Side-chain swaps in a nanobody directed at mannose transporter subunit IIAB

The target is a sequence from subunit IIAB of the mannose-specific transporter of the bacterial phosphotransferase system. The site is mostly helical, with a nonpolar patch of methionine and phenylalanine side chains next to polar and acidic residues.

Target sequence: MIRILIVTHGELASALKTSSKMFFGEMSDSLETIGLFPTDSPDSLQVKIKEKINEIDDGSGVLIFVDIFAGSPFNNVAIVLDELKEDHKLQCFTGVNMPLLMEALASCQTMDIESLTDHLEKVSKDTIVNLRKALDI

Starting nanobody (VHH) sequence: QVQLVESGGGLVQPGGRLRLSCAASGFTSIIIIMQWYRQSPGTERELVAAIYANGDTTDYGDSVKGRFTISRDNAKTTVYLEMNSLKPEDTATYYCSAYHGLKDYWGRGTQVTVSS

Predicted complex (target, then binder):
């Protein structure tokens, strides 16, 4: 089964996991989260990410979400992806939100990581909707 | 090709019961939300019930609370609607819907008629 790791500034990763339980219940317990807080060093973040990937990957791969396309979560995930690419199947999306996370969680048991990546890339542009335009109001 | 097929509709007397089923096929991942809607001639389509992927989080339209129960079987990719204490006002075409891939999919509907 593809495993999902969420790496963000602060509590965003853990909040996304908790909120997803309203939809998926115990299935959301498989989500792994790492938060960067003001007192943490970026170097400790890189180590945490590597250790988590090695711990959870069963050979099916790890899908990683980060909050923004910048900063320490992004930079350290990028370094880890390059370092571990021969040992693990790794993919990463930035700008994580609830619909993107939920789509990944809904699909991670039935798709391989390449198919999941293609699917998420296709739907990611639809995760944010201008509601007044969509409803003509 | 994704498909939703409703079944279990029919003619029933007031106070009777029916069980609707909606079999989903061609979906390659968990359907995040499954729902029942209904529509009678001359009315707008209204939500009857919704159920989330966890099988526990549900919502009901006010007119059916306490009489109807939604459930789902994720292994069979099927959603059910148990309808008890049926009234003539429940006469409608009942539609199954699925929220998946950030889109809504709809079945063709099944007719429920409550009359003596």

Numbering runs sequentially along each chain and follows no antibody scheme. All structures and outcomes are computed, so every statement about binding is a prediction and none is a measurement.

In the starting model, binder Ile30 and Ile32, in the CDR1 loop, together cover target Phe24, Met27, Met102 and Ala106. CDR2 lies along target Met22, Phe23 and Phe24, while CDR3 reaches target Glu103, Val123, Asp126 and Thr127. Each candidate is made from, and compared with, the best design so far, called the template.

(1) Ser29Arg with Asn54Ser scores about level with the template. Binder Arg29 keeps the serine's hydrogen bond to target Ser107, adds a salt bridge to Glu103 and a hydrogen bond to His119, and reaches Met111. Binder Ser54 retains the backbone bond to target Phe23 but loses the asparagine's packing there and its bond to the Met22 backbone. Gains and losses may cancel, and neither swap is kept.

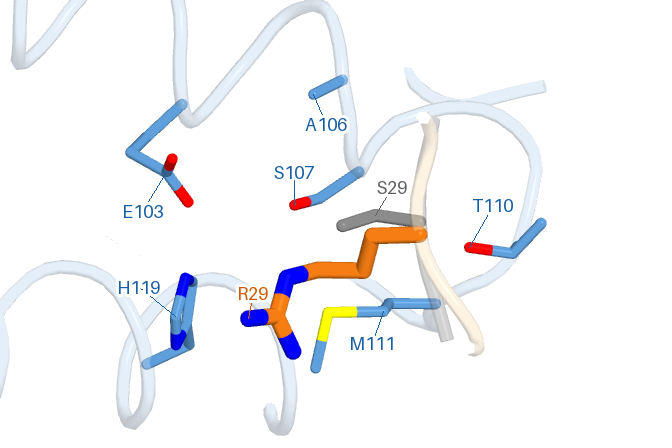
Ser29Arg near target Glu103, Ser107 and His119, with the old side chain gray, the new one orange and target residues blue. Dashes in these pictures mark polar contacts in a single prediction; a bond that most other predictions lack is treated as absent in the text.

(2) Tyr52Arg with Asn54Ser comes out ahead in the prediction. Like the tyrosine, binder Arg52 rests against target Phe23, but it also hydrogen-bonds to the target Met22 backbone, possibly replacing the bond that Ser54 gives up. Binder Ile33 now meets target Phe23 as well. Both swaps enter the template, with their separate contributions unresolved.

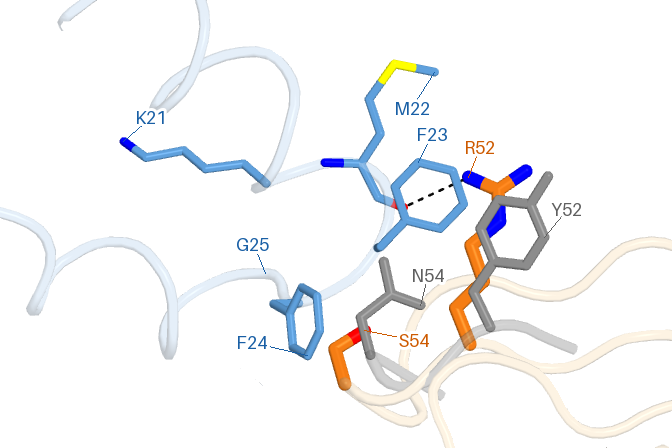
Tyr52Arg and Asn54Ser beside target Met22, Phe23 and Phe24.

(3) Ile32Leu with His100Lys scores far below the template. The candidate cannot be placed reliably on the target, so its contacts are unknown. In the template, binder Ile32 sits against target Phe24, Met102 and Ala106, whereas binder His100 only grazes target Glu103. Leucine branches differently from isoleucine and may fit that nonpolar patch poorly, although either swap could be responsible.

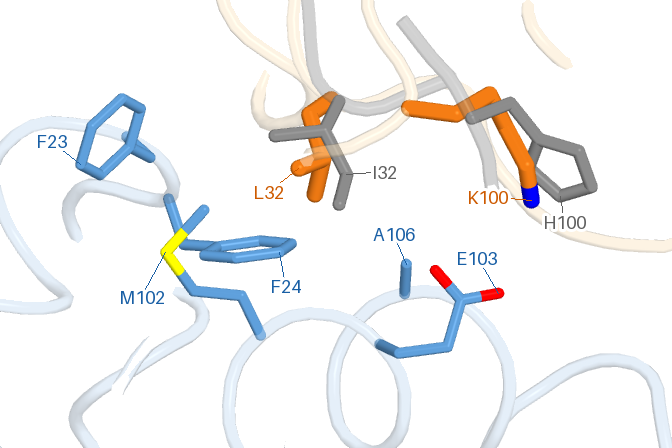
Ile32Leu and His100Lys with target Phe24, Met102, Glu103 and Ala106.

(4) Ile32Leu with Ser54Ile is predicted to diminish binding sharply, and no dependable arrangement emerges. Isoleucine adds branched bulk where binder Ser54 lies against target Phe24 and bonds to the Phe23 backbone. The recurrence of Ile32Leu strengthens the suspicion that shape matters at position 32, without isolating that swap.

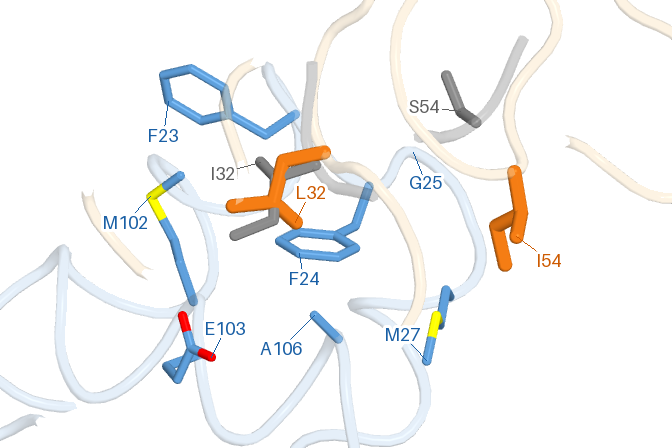
Ile32Leu and Ser54Ile among target Phe23, Phe24, Met102 and Ala106.

(5) Ser29Arg, Ile30Ser and His100Tyr together come out far behind in the prediction. The binder's placement is uncertain. A small polar serine would probably forfeit the nonpolar contact of binder Ile30 with target Met27 and Ala106. Arg29 is tolerated in candidate 1, which points toward Ser30 or the tyrosine near target Glu103.

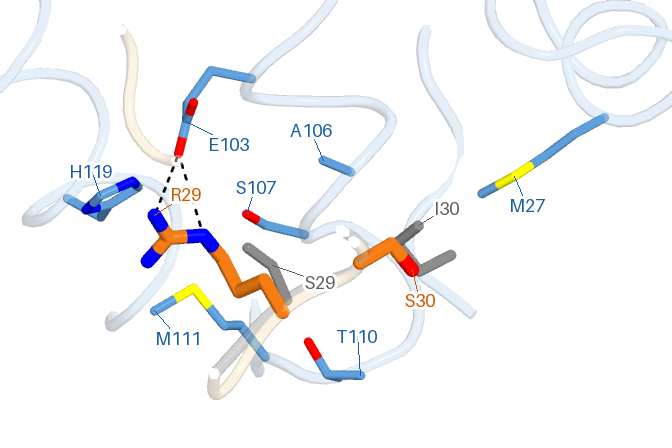
Ser29Arg and Ile30Ser near target Met27, Ala106 and Ser107.

(6) Ser29Glu with Ile30Phe is expected to reduce affinity greatly. The modeled complex is too uncertain to read. Glutamate in place of binder Ser29, which touches target Ser107, could bring negative charge near target Glu103. A rigid phenyl ring may also be too large for the spot that binder Ile30 occupies.

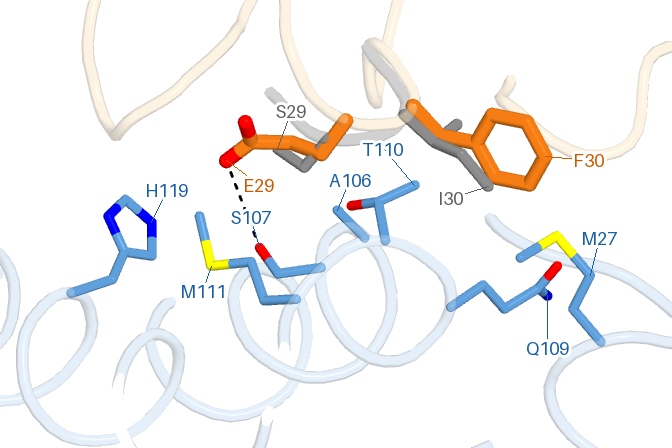
Ser29Glu and Ile30Phe alongside target Met27, Ala106, Ser107 and Thr110.

(7) The candidate carrying Ser29Asp, Ile32Asn and Gly101Arg scores far below the template. It has no trustworthy binding geometry. Asparagine puts a polar amide where binder Ile32 meets nonpolar target residues, and arginine may hinder the backbone bond from binder Gly101 to target Glu103. The acid at binder position 29 could also contribute.

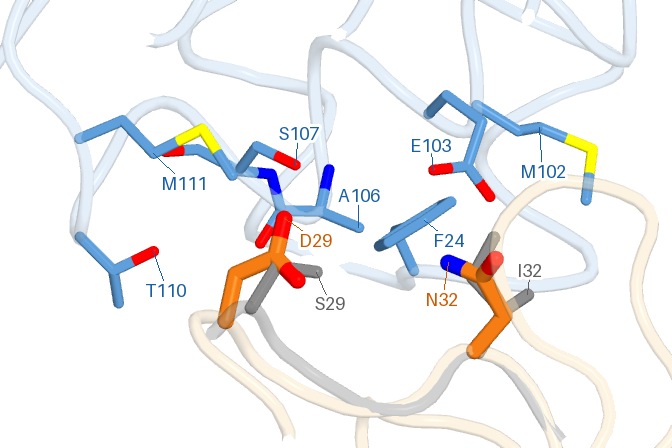
Ser29Asp and Ile32Asn, laid onto the template's pose, near target Phe24, Met102 and Ser107.

(8) Arg52Tyr, His100Asp and Gly101Ser are predicted to diminish binding severely. New contacts cannot be assigned. Restoring tyrosine removes the binder arginine that bonds to the target Met22 backbone, while Asp100 may be repelled by target Glu103. Ser101 alters the neighboring binder residue that bonds to this same glutamate, so the cause remains open.

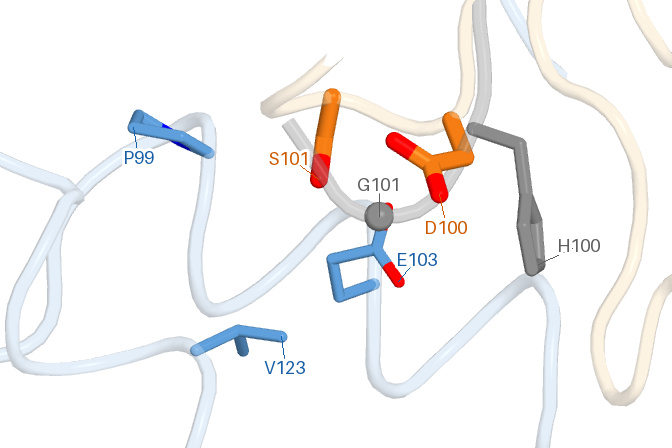
His100Asp and Gly101Ser, superposed on the template's pose, with target Pro99, Glu103 and Val123.

(9) Ile30Gly with Ser54Thr falls far behind in the prediction, again without a credible docked structure. Glycine removes the binder side chain that covers target Met27 and Ala106, and it may loosen the loop that bonds to the Ala106 backbone. Threonine adds a methyl group near target Phe24, with unknown effect. Candidate 2 remains the template.

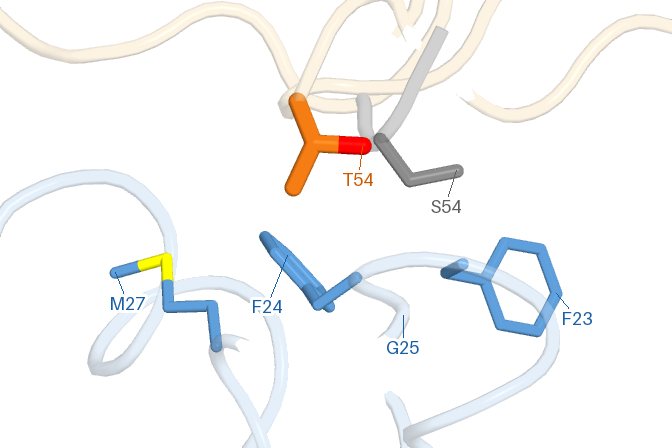
Ser54Thr next to target Phe23, Phe24, Gly25 and Met27.

(10) Thr28Leu, Arg52Val and Thr57Arg are expected to enhance affinity. Binder Val52 stays against target Phe23 but loses the bond to the Met22 backbone, so that bond appears dispensable. Binder Arg57 lies against target Met22, which the shorter threonine hardly reaches, and binder Leu28 preserves a backbone bond to target Thr110. Better coverage of the methionine may explain the gain. All three swaps are carried forward.

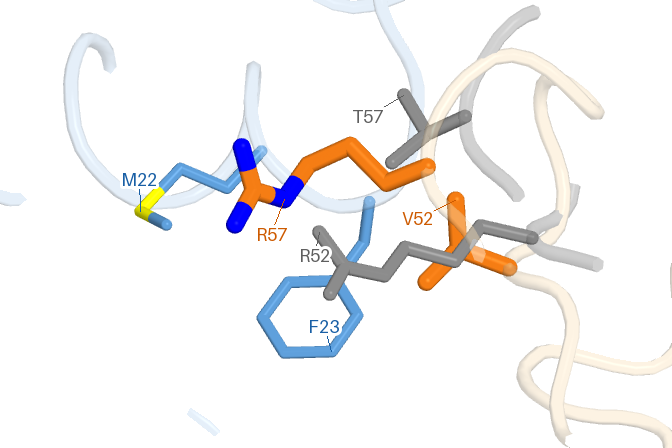
Arg52Val and Thr57Arg beside target Met22 and Phe23.

(11) With Val52Trp, Ser54Tyr and Leu102Gln, the candidate scores far below the new template. Its orientation on the target is unresolved. Large aromatic side chains may crowd CDR2 where compact ones meet target Phe23 and Phe24. Glutamine also makes polar a position where binder Leu102 contacts target Pro99, Val123 and Thr127.

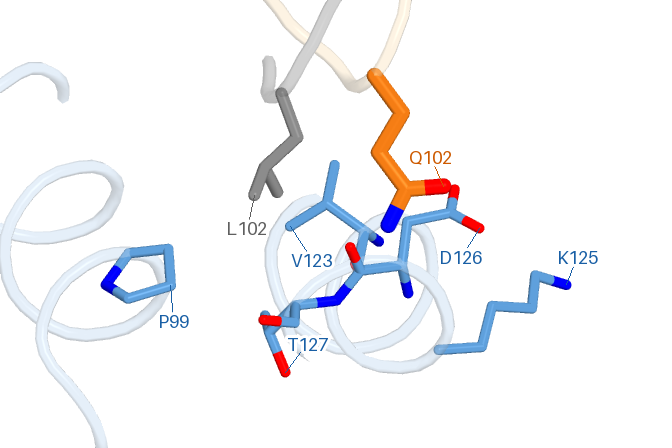
Leu102Gln, laid onto the template's pose, near target Pro99, Val123 and Thr127.

(12) Leu102Ala with Asp104Ile is predicted to boost binding. Binder Ala102 gives up target Pro99 and Val123 and sits against Asp126 and Thr127, while binder Lys103 gains a salt bridge to target Asp126. Binder Ile32 loses contact with target Ala106. Neither residue at binder position 104 touches the target consistently. A smaller neighbor and the removal of a nearby negative charge may free the lysine to pair. Both swaps join the template.

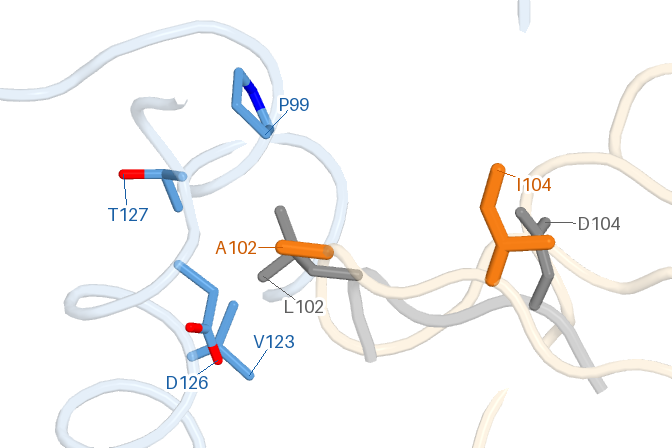
Leu102Ala and Asp104Ile with target Pro99, Val123, Asp126 and Thr127.

(13) Ile30Tyr with Gly101His comes out far behind in the prediction. Binder His101 keeps the backbone bond to target Glu103 and adds hydrogen bonds to Glu103 and His119. Binder Tyr30 still touches target Met27 but loses both the packing and the backbone bond with Ala106. The new polar contacts apparently cannot make up for that loss.

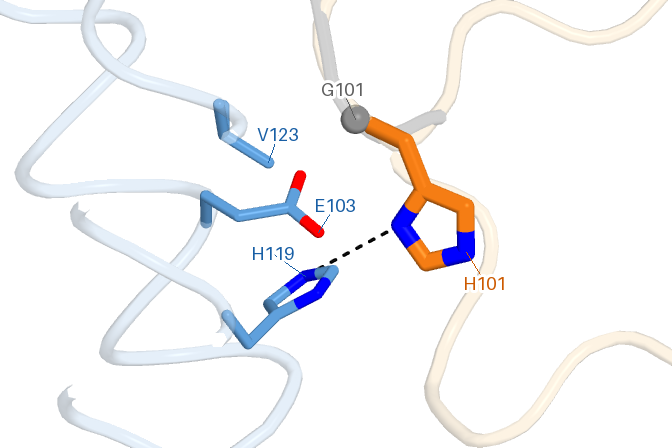
Gly101His near target Glu103, His119 and Val123.

(14) Ala53Val, His100Lys and Gly101Ala leave predicted affinity about unchanged. Binder Lys100 forms a salt bridge with target Glu103, and binder Ala101 keeps the backbone bond to it. Binder Val53 loses its backbone bond to target Phe23, although binder Ser54 gains a bond there. Among several CDR1 shifts, binder Ile30 loses target Met27 and its bond to Ala106. These changes may offset one another, and the template stands.

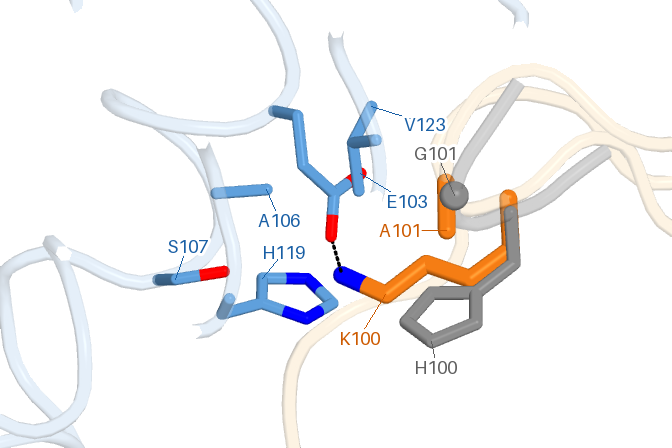
His100Lys and Gly101Ala among target Glu103, Ser107 and His119.

(15) Ile30Leu with Ala53Val scores roughly even with the template. Binder Leu30 reproduces the isoleucine's contacts with target Met27 and Ala106, including the backbone bond. Binder Val53 again loses its bond to target Phe23 as Ser54 gains one, and binder Ser29 picks up a hydrogen bond to target Glu103. Both swaps seem tolerated, but neither is retained.

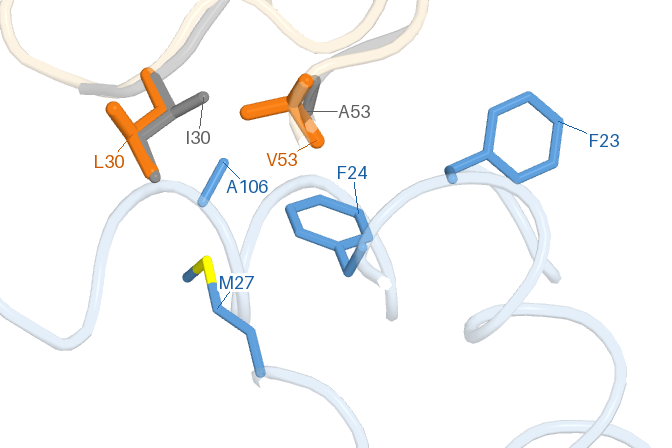
Ile30Leu and Ala53Val beside target Phe23, Phe24, Met27 and Ala106.

(16) Ser29Gly, Ile30Leu and His100Lys together score above the template. Where histidine makes only glancing contact, binder Lys100 forms a salt bridge with target Glu103 and a hydrogen bond to Ser107. Binder Leu30 shifts from target Met27 to Phe24 while holding Ala106, which binder Ile32 also regains. Binder Gly29 only brushes the surface, and binder Leu28 loses its bond to target Thr110. Removing the serine may give the lysine access to target Ser107, though no swap is tested alone. All three are kept.

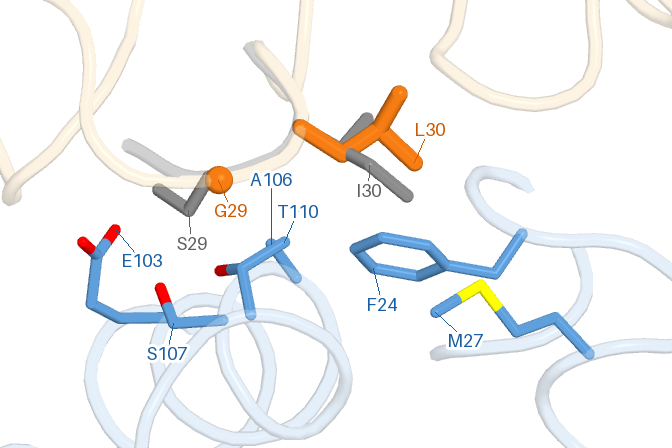
Ser29Gly and Ile30Leu near target Phe24, Met27, Ala106 and Ser107.

(17) Leu30Ile with Gly101Ser makes no clear difference to predicted binding. Binder Ile30 returns from target Phe24 to Met27 and keeps its hold on Ala106. Binder Ser101 adds a hydrogen bond to target Glu103 alongside the backbone one. The result suggests that either aliphatic side chain serves at position 30, and the template is unchanged.

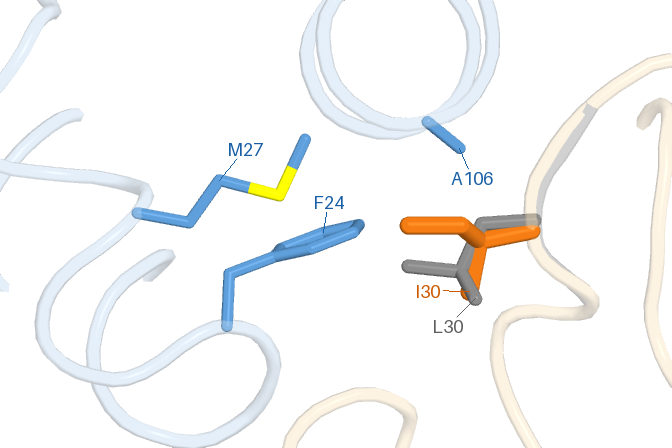
Leu30Ile with target Phe24, Met27 and Ala106.

Candidate 16 is the best design overall and comes out far ahead of the starting nanobody in the prediction, with a confidently modeled interface. Relative to the start, it carries Thr28Leu, Ser29Gly, Ile30Leu, Tyr52Val, Asn54Ser, Thr57Arg, His100Lys, Leu102Ala and Asp104Ile.

Final sequence: QVQLVESGGGLVQPGGRLRLSCAASGFLGLIIIMQWYRQSPGTERELVAAIVASGDRTDYGDSVKGRFTISRDNAKTTVYLEMNSLKPEDTATYYCSAYKGAKIYWGRGTQVTVSS

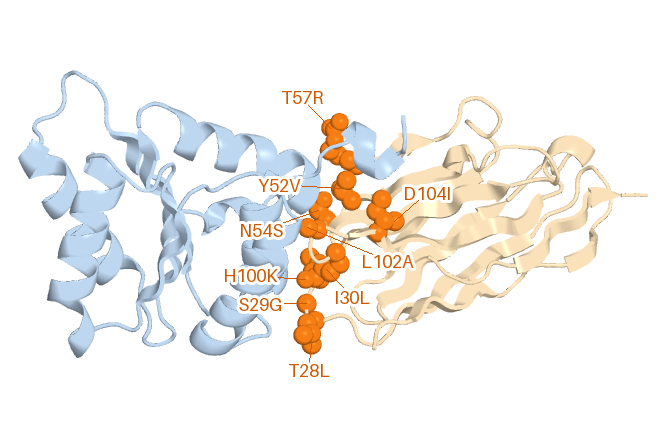
The final complex, with the target pale blue, the binder pale orange and side chains that differ from the start as orange spheres.

Against this target, the predictions favor an aliphatic CDR1 on the nonpolar patch. Binder position 30 takes leucine or isoleucine, with its backbone bonded to target Ala106. Binder Ile32 covers target Phe24, Met102 and Ala106, and binder Ile33 meets target Phe23. In CDR2, the favored combination is compact Val52, Ala53 and Ser54, the latter two bonded to the target Phe23 backbone, with a long Arg57 reaching target Met22.

At the acidic part of the site, the predictions favor binder lysines at positions 100 and 103, paired with target Glu103 and Asp126. Small residues at binder positions 29, 101 and 102 accompany these salt bridges.

The predictions disfavor candidates with aromatic residues, serine or glycine at binder position 30, replacements for Ile32, branched or bulky residues at 54, or acids at 29 and 100. Each caution is inferred from swaps made in combination. Extra hydrogen bonds do not by themselves ensure better predicted binding, and the favored designs add polar contacts while keeping the nonpolar patch covered.